# Mutating an antibody Fv against a DUF1844 protein

The target was a DUF1844 domain-containing protein from Actinomycetota.

Target sequence: MSGTSSDEARDIAEVPAVEVINTVAVHLLSAAAVKCGLADDPESQLDLDEARKLINALAGLVTASAPELGDHHARALRDGLRTVQLAFREASHFPDEPGKGPGEKWTGPVN

Starting Fv, with the heavy and light chains each numbered sequentially: VH: EVQLVESGGDLVKPGGSLKLSCAASRFTLWLFRVSWVRQTPDKRLEWVATIRAVEEKTYYPDSVKGRFTISRDNAKNTLYLQMSSLRSEDTAMYYCARSRGTYMDYWGQGTSVTVSS VL: DVVMTQTPLSLPVSLGDQASISCRSSQSLLTKKGINLLHWYLQKPGQSPKVLMYKASNRFSGVSDRFSGSGSGTDFTLKISRVEAEDLGVYFCSQSLKQPITFGAGTKLELK

Predicted structure:
Amino acid sequence: MSGTSSDEARDIAEVPAVEVINTVAVHLLSAAAVKCGLADDPESQLDLDEARKLINALAGLVTASAPELGDHHARALRDGLRTVQLAFREASHFPDEPGKGPGEKWTGPVN
Amino acid sequence: EVQLVESGGDLVKPGGSLKLSCAASRFTLWLFRVSWVRQTPDKRLEWVATIRAVEEKTYYPDSVKGRFTISRDNAKNTLYLQMSSLRSEDTAMYYCARSRGTYMDYWGQGTSVTVSS
Amino acid sequence: DVVMTQTPLSLPVSLGDQASISCRSSQSLLTKKGINLLHWYLQKPGQSPKVLMYKASNRFSGVSDRFSGSGSGTDFTLKISRVEAEDLGVYFCSQSLKQPITFGAGTKLELK
């Protein structure tokens, strides 16, 4: 009664594109939050250079895929993106000017 | 702007159970470490549960370990505290609090729990 | 557990006074990177606690520069240069270095 590894391979082959996109976006959110110092060990995990890359990638992904994701998924991802953009700004010693922060070329200034 | 709203506090008898909720708005809850902190009638603050940012790992002090369970529903953006085997010393105002790394930057208004026969 | 001891427990003041609140911990709160994991919260009457200061000396966003924090290791002080009515309430110190996270018993800042 074993075969769990072959079942997982088939599952990914049948996963809808919307679900794949959402999973990738959630991973980007998770990594960005850690690099913004929101997790359990902020002193060793804070890395705003890495956070900027992840937030830029997330913003581009969400913007490009929002029409395909549907309202429910797109709203949740935009809320998460705003959350990490604000967390990034709050962690910055010299915050970017409005419109110049990570992802803001896609979202506009974050308030 | 960030908002946390607790609910579900009640009067219960010793040995009883109660589930508290904390609805978060204007931020994505699972991206933060979030905790329950209670204020006893003598006004002292006591930490009672934490759920880790991103992962669902949980932590409790010895005073509630095995009786309380913190959880969250990411789709509802809501934190929970399931309390069981309640004792009179669990009587308190229960707050949910968001952590910014090592300190709690936003607290809700609290929900009152009274354990009395 | 790390014990947090606040003095005084009650601090009567007149508006315009300088106020000083002490917090001592049973263990050092200084990390290897030179950061003190000591935080201050203010609970105004009828409200929940709100963060005032973090990592001993950093003011939270929107907190008046009349507040200053100092100290290191086991001995910390919060000072208010000129007390205003909005400052009245209970001040708690807290440590986040070791679980369980612990709080002082509070210092009530009140009018004479």
């Amino acid at each position: 009664m074993s075969g769990t590894s072959s079942d997982e391979a088939r599952d990914i082959a049948e996963v809808p594109a919307v679900e794949v996109i959402n999973t990738v976006a959630v991973h980007l959110l998770s990594a960005a939050a850690v690099k913004c110092g929101l997790a359990d060990d902020p002193e060793s995990q804070l890395d705003l250079d890495e956070a900027r890359k992840l937030i830029n990638a997330l913003a581009g992904l969400v913007t490009a895929s929002a029409p395909e994701l549907g309202d429910h998924h797109a709203r949740a991802l935009r809320d998460g993106l705003r959350t990490v953009q604000l967390a990034f700004r709050e962690a910055s010693h010299f915050p970017d000017e409005p419109g110049k922060g990570p992802g803001e070329k896609w979202t506009g200034p974050v308030n | 702007e960030v908002q946390l709203v607790e609910s579900g506090g009640d009067l219960v008898k010793p040995g009883g159970s109660l589930k508290l909720s904390c609805a978060a708005s204007r931020f994505t809850l699972w991206l933060f470490r979030v905790s329950w902190v209670r204020q006893t009638p003598d006004k002292r603050l006591e930490w009672v549960a934490t759920i880790r940012a991103v992962e669902e790992k949980t932590y409790y002090p010895d005073s509630v370990k095995g009786r309380f369970t913190i959880s969250r529903d990411n789709a509802k953006n809501t934190l929970y505290l399931q309390m069981s085997s309640l004792r009179s010393e669990d009587t308190a105002m229960y707050y949910c609090a968001r952590s910014r790394g090592t300190y709690m930057d936003y607290w809700g208004q609290g929900t009152s729990v009274t354990v009395s026969s | 557990d790390v014990v947090m001891t606040q003095t005084p427990l009650s601090l009567p003041v007149s508006l315009g006074d300088q106020a000083s609140i002490s917090c001592r911990s049973s263990q050092s709160l200084l990390t290897k990177k030179g950061i003190n994991l000591l935080h201050w919260y203010l609970q105004k009457p009828g409200q929940s606690p709100k963060v005032l200061m973090y990592k001993a000396s950093n003011r939270f966003s929107g907190v008046s520069d009349r507040f200053s924090g100092s100290g290191s290791g086991t001995d910390f002080t919060l000072k208010i240069s000129r007390v205003e009515a909005e400052d009245l309430g209970v001040y708690f110190c807290s440590q986040s270095l070791k679980q369980p996270i612990t709080f002082g018993a509070g210092t009530k800042l009140e009018l004479k």

All structures and binding outcomes here were predicted by computation, and none was measured in an assay.

## Heavy-chain contacts with the target's helices and D40

The first variant, R to H at heavy position 100, was predicted to bind far worse than the starting design. R100, in CDR-H3, had rested against the target's E90 and formed a salt bridge with it. The histidine variant could not be placed reliably on the target. Histidine is shorter and mostly uncharged at neutral pH, so it probably could not sustain that pairing.

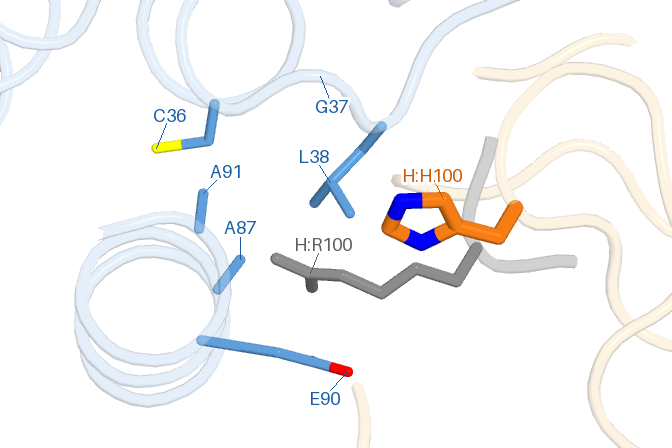
R to H at heavy position 100, with the old side chain in gray, the new one in orange and target residues, including L38, A87 and E90, in blue. These views use one predicted model apiece and draw its polar contacts as dashes; the text goes by what most predictions agree on, which may be fewer bonds.

With L to F at heavy position 31, predicted binding worsened sharply. This CDR-H1 leucine had nestled against the target's helical residues L29, A33 and T83. No dependable structure emerged for the variant, but a rigid aromatic ring may have been too bulky for that space.

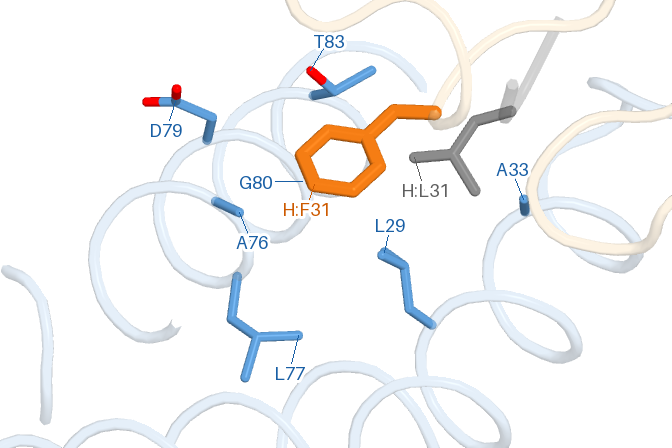
L to F at heavy position 31, near target residues L29, A33, G80 and T83.

In simulations, the variant with R to I at heavy position 52 bound much less favorably than the current lead, still the starting design. R52, in CDR-H2, had made a salt bridge with the target's D40. The variant's placement was uncertain, though a hydrophobic isoleucine has no charge to offer an aspartate.

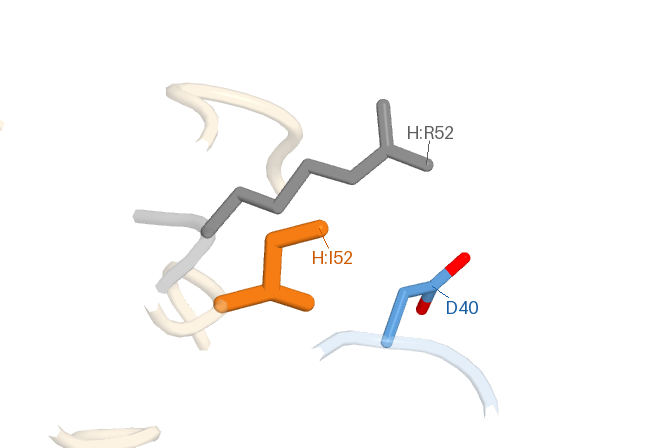
R to I at heavy position 52, beside target D40.

Changing R to S at heavy position 100 greatly destabilized the modelled complex and left its geometry unclear. Like histidine, serine lacks arginine's reach and steady positive charge, which again suggested that the bridge to the target's E90 mattered.

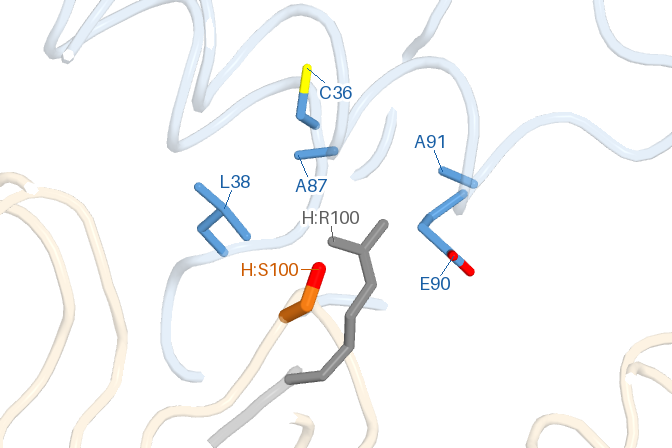
R to S at heavy position 100, near target L38, A87 and E90.

## CDR-H1 between helix and loop

The variant with F to Q at heavy position 32 was compared with the current lead, and its predicted binding was far worse. F32 had lain against the target's L38, in a loop, and T83, in a helix. Glutamine gave no trustworthy arrangement, and its polar amide was probably a poor substitute for a broad nonpolar ring.

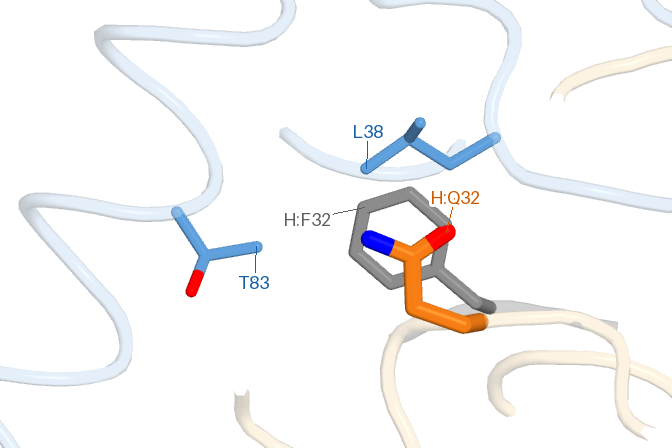
F to Q at heavy position 32, with target L38 and T83.

With R to G at heavy position 33, computed binding improved, and this variant became the current lead. R33 had pressed against the target's D40, forming a salt bridge and a hydrogen bond to its backbone. Glycine only grazed the target's L38, and heavy R100 also lost its close packing against the target's E90. These losses did not explain the gain. One possibility is that R33 had crowded heavy R52, since both were reaching for the same aspartate.

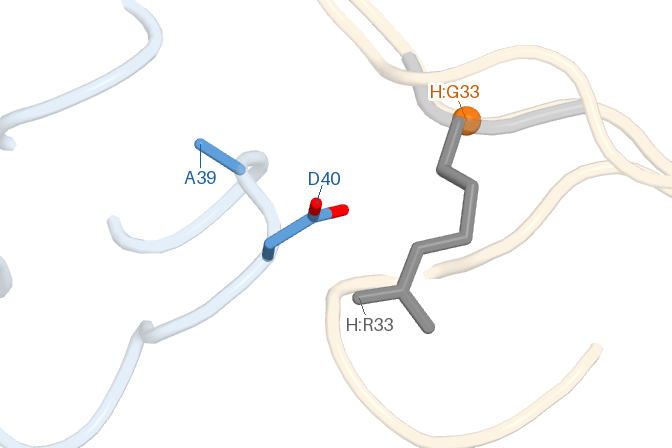
R to G at heavy position 33, with target A39 and D40.

Built on that new lead, L to N at heavy position 31 bound far less favorably in simulations. Leucine had been touching the target's L29, A33, G80 and T83, whereas the asparagine variant could not be positioned with any certainty. Asparagine is similar in size but polar. Taken with the phenylalanine result, this suggested a site sensitive to both shape and hydrophobicity.

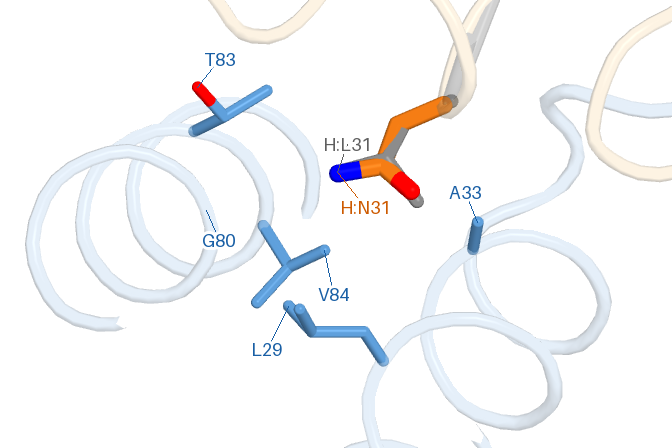
L to N at heavy position 31, overlaid on the earlier design's pose near target L29, A33, G80 and T83.

## CDR-H2 and CDR-H3, from target S30 to P42

Two mutations came together, R to K at heavy position 52 and T to V at heavy position 102, and they greatly stabilized the predicted complex. Both were carried forward in the current lead, alongside heavy G33. Lysine kept arginine's packing and salt bridge with the target's D40, preserving the charge that isoleucine had removed. In CDR-H3, T102 had leaned on the target's P42, while valine only brushed D40, D41 and P42. Heavy R100 also regained its packing against the target's E90. Neither mutation was tried alone, so the gain belonged to the pair.

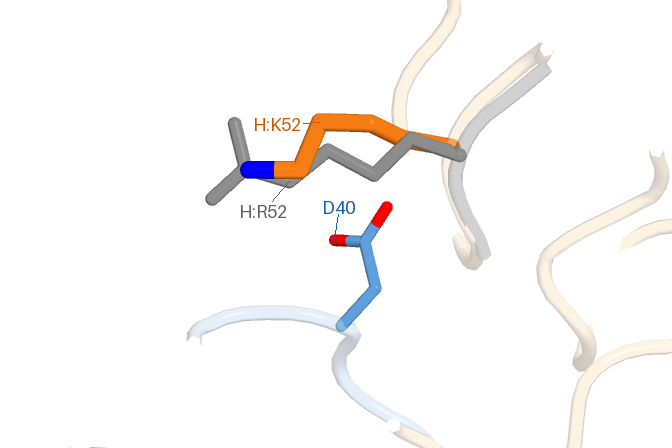
R to K at heavy position 52, beside target D40.

Against this lead, V to I at heavy position 54 was predicted to bind far worse. The CDR-H2 valine had sat against the target's S30, and no reliable binding mode was found with isoleucine. Both residues branch close to the backbone, so the extra carbon may have had little freedom to avoid the target helix.

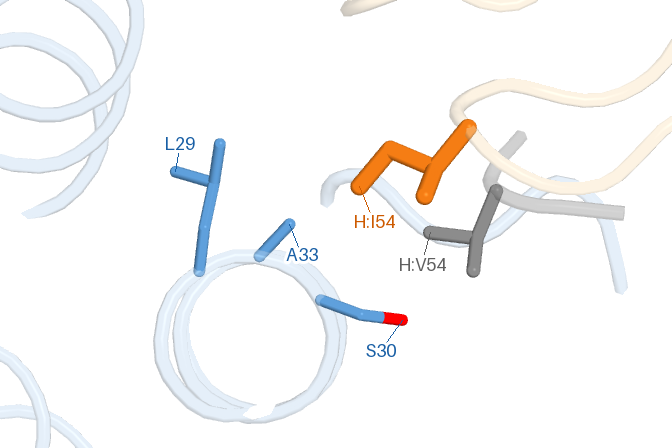
V to I at heavy position 54, with target L29, S30 and A33.

## CDR-H1 beside target T83

Predicted binding worsened with F to V at heavy position 27. Both residues made only glancing contact with the target's T83, but nearby heavy L31 lost its contact with the target's G80. The ring may therefore have mattered more for supporting CDR-H1 than for touching the target.

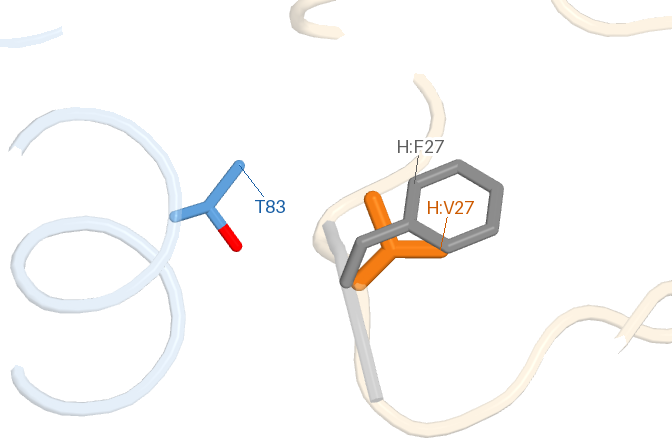
F to V at heavy position 27, beside target T83.

In simulations, F to E at heavy position 27 bound much less favorably than the current lead. Glutamate skimmed the target's T83 just as phenylalanine had, so the contacts offered no explanation. A charged group would be costly if this position normally tucks into the antibody.

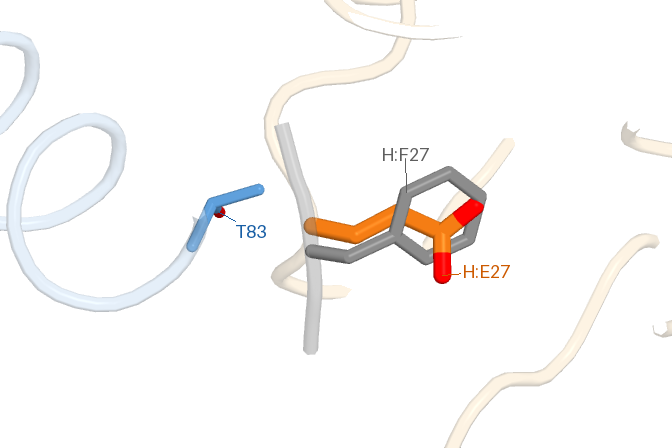
F to E at heavy position 27, beside target T83.

Changing F to S at heavy position 27 strongly destabilized the computed complex. The faint contact with the target's T83 remained, and heavy L31 again lost its hold on the target's G80. All three replacements fitted a supporting role for a large hydrophobic residue, with nonpolar valine doing the least harm.

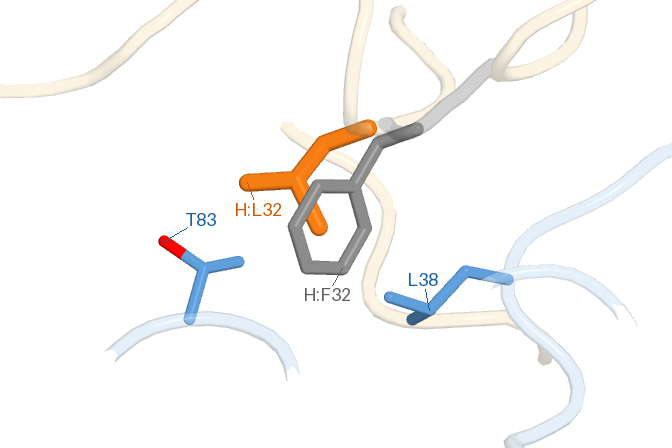
F to L at heavy position 32, with target L38 and T83.

Wait: that figure belongs to a variant that came just before the serine one. F to L at heavy position 32 was predicted to bind far worse than the current lead. Phenylalanine had spanned the target's L38 and T83, and the leucine variant had no well-defined placement, suggesting that hydrophobicity alone was not enough there.

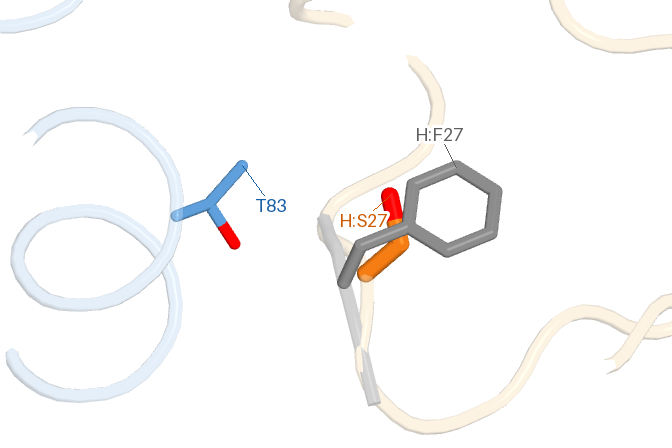
F to S at heavy position 27, beside target T83.

## Around the target's L38 and P42

With R to K at heavy position 98 and L to F at light position 97, predicted binding fell steeply. Heavy R98, in CDR-H3, had only lightly touched the target's E90, as had light L97, in CDR-L3, the target's P42. The variant could not be placed reliably, and the loss could not be assigned to either mutation.

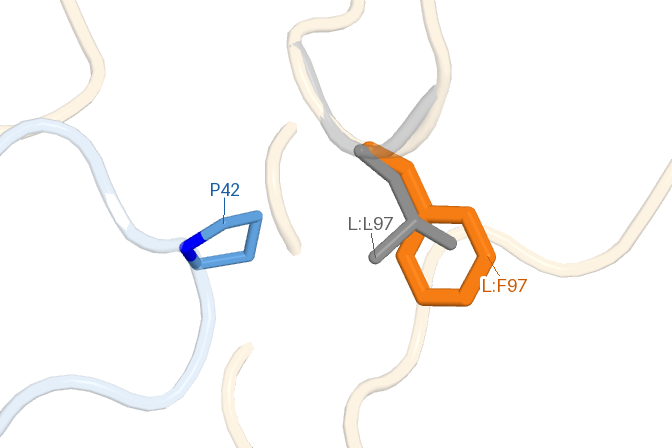
L to F at light position 97, overlaid on the earlier design's pose beside target P42.

The variant with F to I at heavy position 32 bound far less favorably in simulations, and its contacts were uncertain. Since glutamine, leucine and isoleucine had all fared badly, the flat aromatic ring was probably what suited the target's L38 and T83.

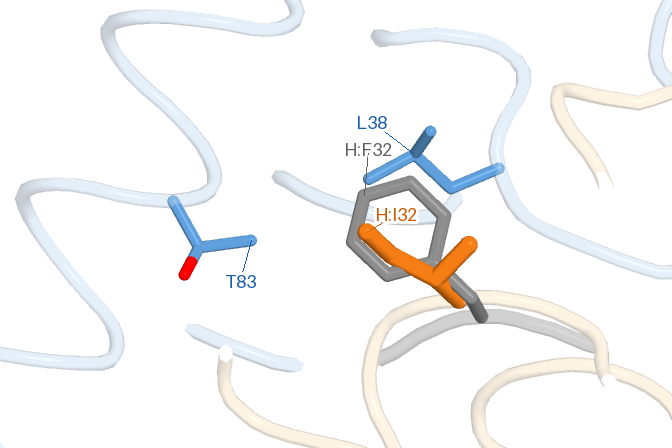
F to I at heavy position 32, with target L38 and T83.

Changing V to M at heavy position 54 stabilized the modelled complex, and the mutation was kept. Where valine had rested on the target's S30, methionine also reached A33, V34, L38 and A39. Its flexible, unbranched chain could plausibly follow a surface that isoleucine could not. Heavy K52 gained a salt bridge with the target's D41, and light K32 settled against its E43. In exchange, heavy L31 lost packing against target A33 and G80, and heavy R100 against target E90, although that salt bridge survived.

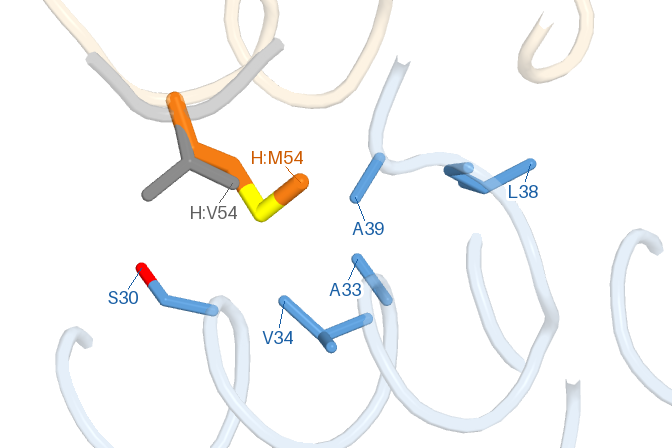
V to M at heavy position 54, with target S30, A33, V34, L38 and A39.

## The whole interface

The best design overall carried four heavy-chain mutations: R to G at position 33, R to K at 52, V to M at 54 and T to V at 102. It was predicted to bind far better than the starting design, with a confidently modelled interface.

Final Fv: VH: EVQLVESGGDLVKPGGSLKLSCAASRFTLWLFGVSWVRQTPDKRLEWVATIKAMEEKTYYPDSVKGRFTISRDNAKNTLYLQMSSLRSEDTAMYYCARSRGVYMDYWGQGTSVTVSS VL: DVVMTQTPLSLPVSLGDQASISCRSSQSLLTKKGINLLHWYLQKPGQSPKVLMYKASNRFSGVSDRFSGSGSGTDFTLKISRVEAEDLGVYFCSQSLKQPITFGAGTKLELK

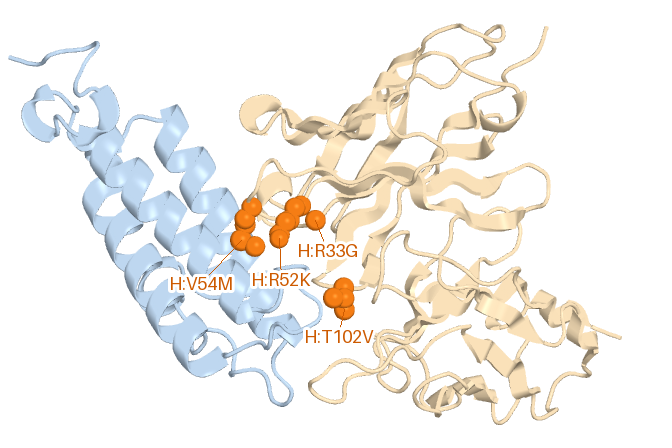
The final complex, with the target in pale blue, the binder in pale orange and the side chains that differ from the start as orange spheres.

The predictions favored hydrophobic side chains against the target's helices and L38: leucine at heavy 31, phenylalanine at heavy 32 and flexible methionine at heavy 54, with heavy F27 probably supporting CDR-H1. They also favored long, positive side chains facing acidic residues, with heavy R100 at target E90 and heavy K52 near target D40 and D41. Glycine was preferred to arginine at heavy 33, so not every salt bridge was worth keeping.

Other contacts went untested. Heavy R26, T28 and W30 met the target's helices, while light T31, K32, K33 and L37 lined its loop at P42, E43 and Q45.

The predictions argued against removing the charge at heavy 52 or 100, losing the ring at heavy 27 or 32, putting a polar or aromatic residue at heavy 31, and adding branched bulk at heavy 54.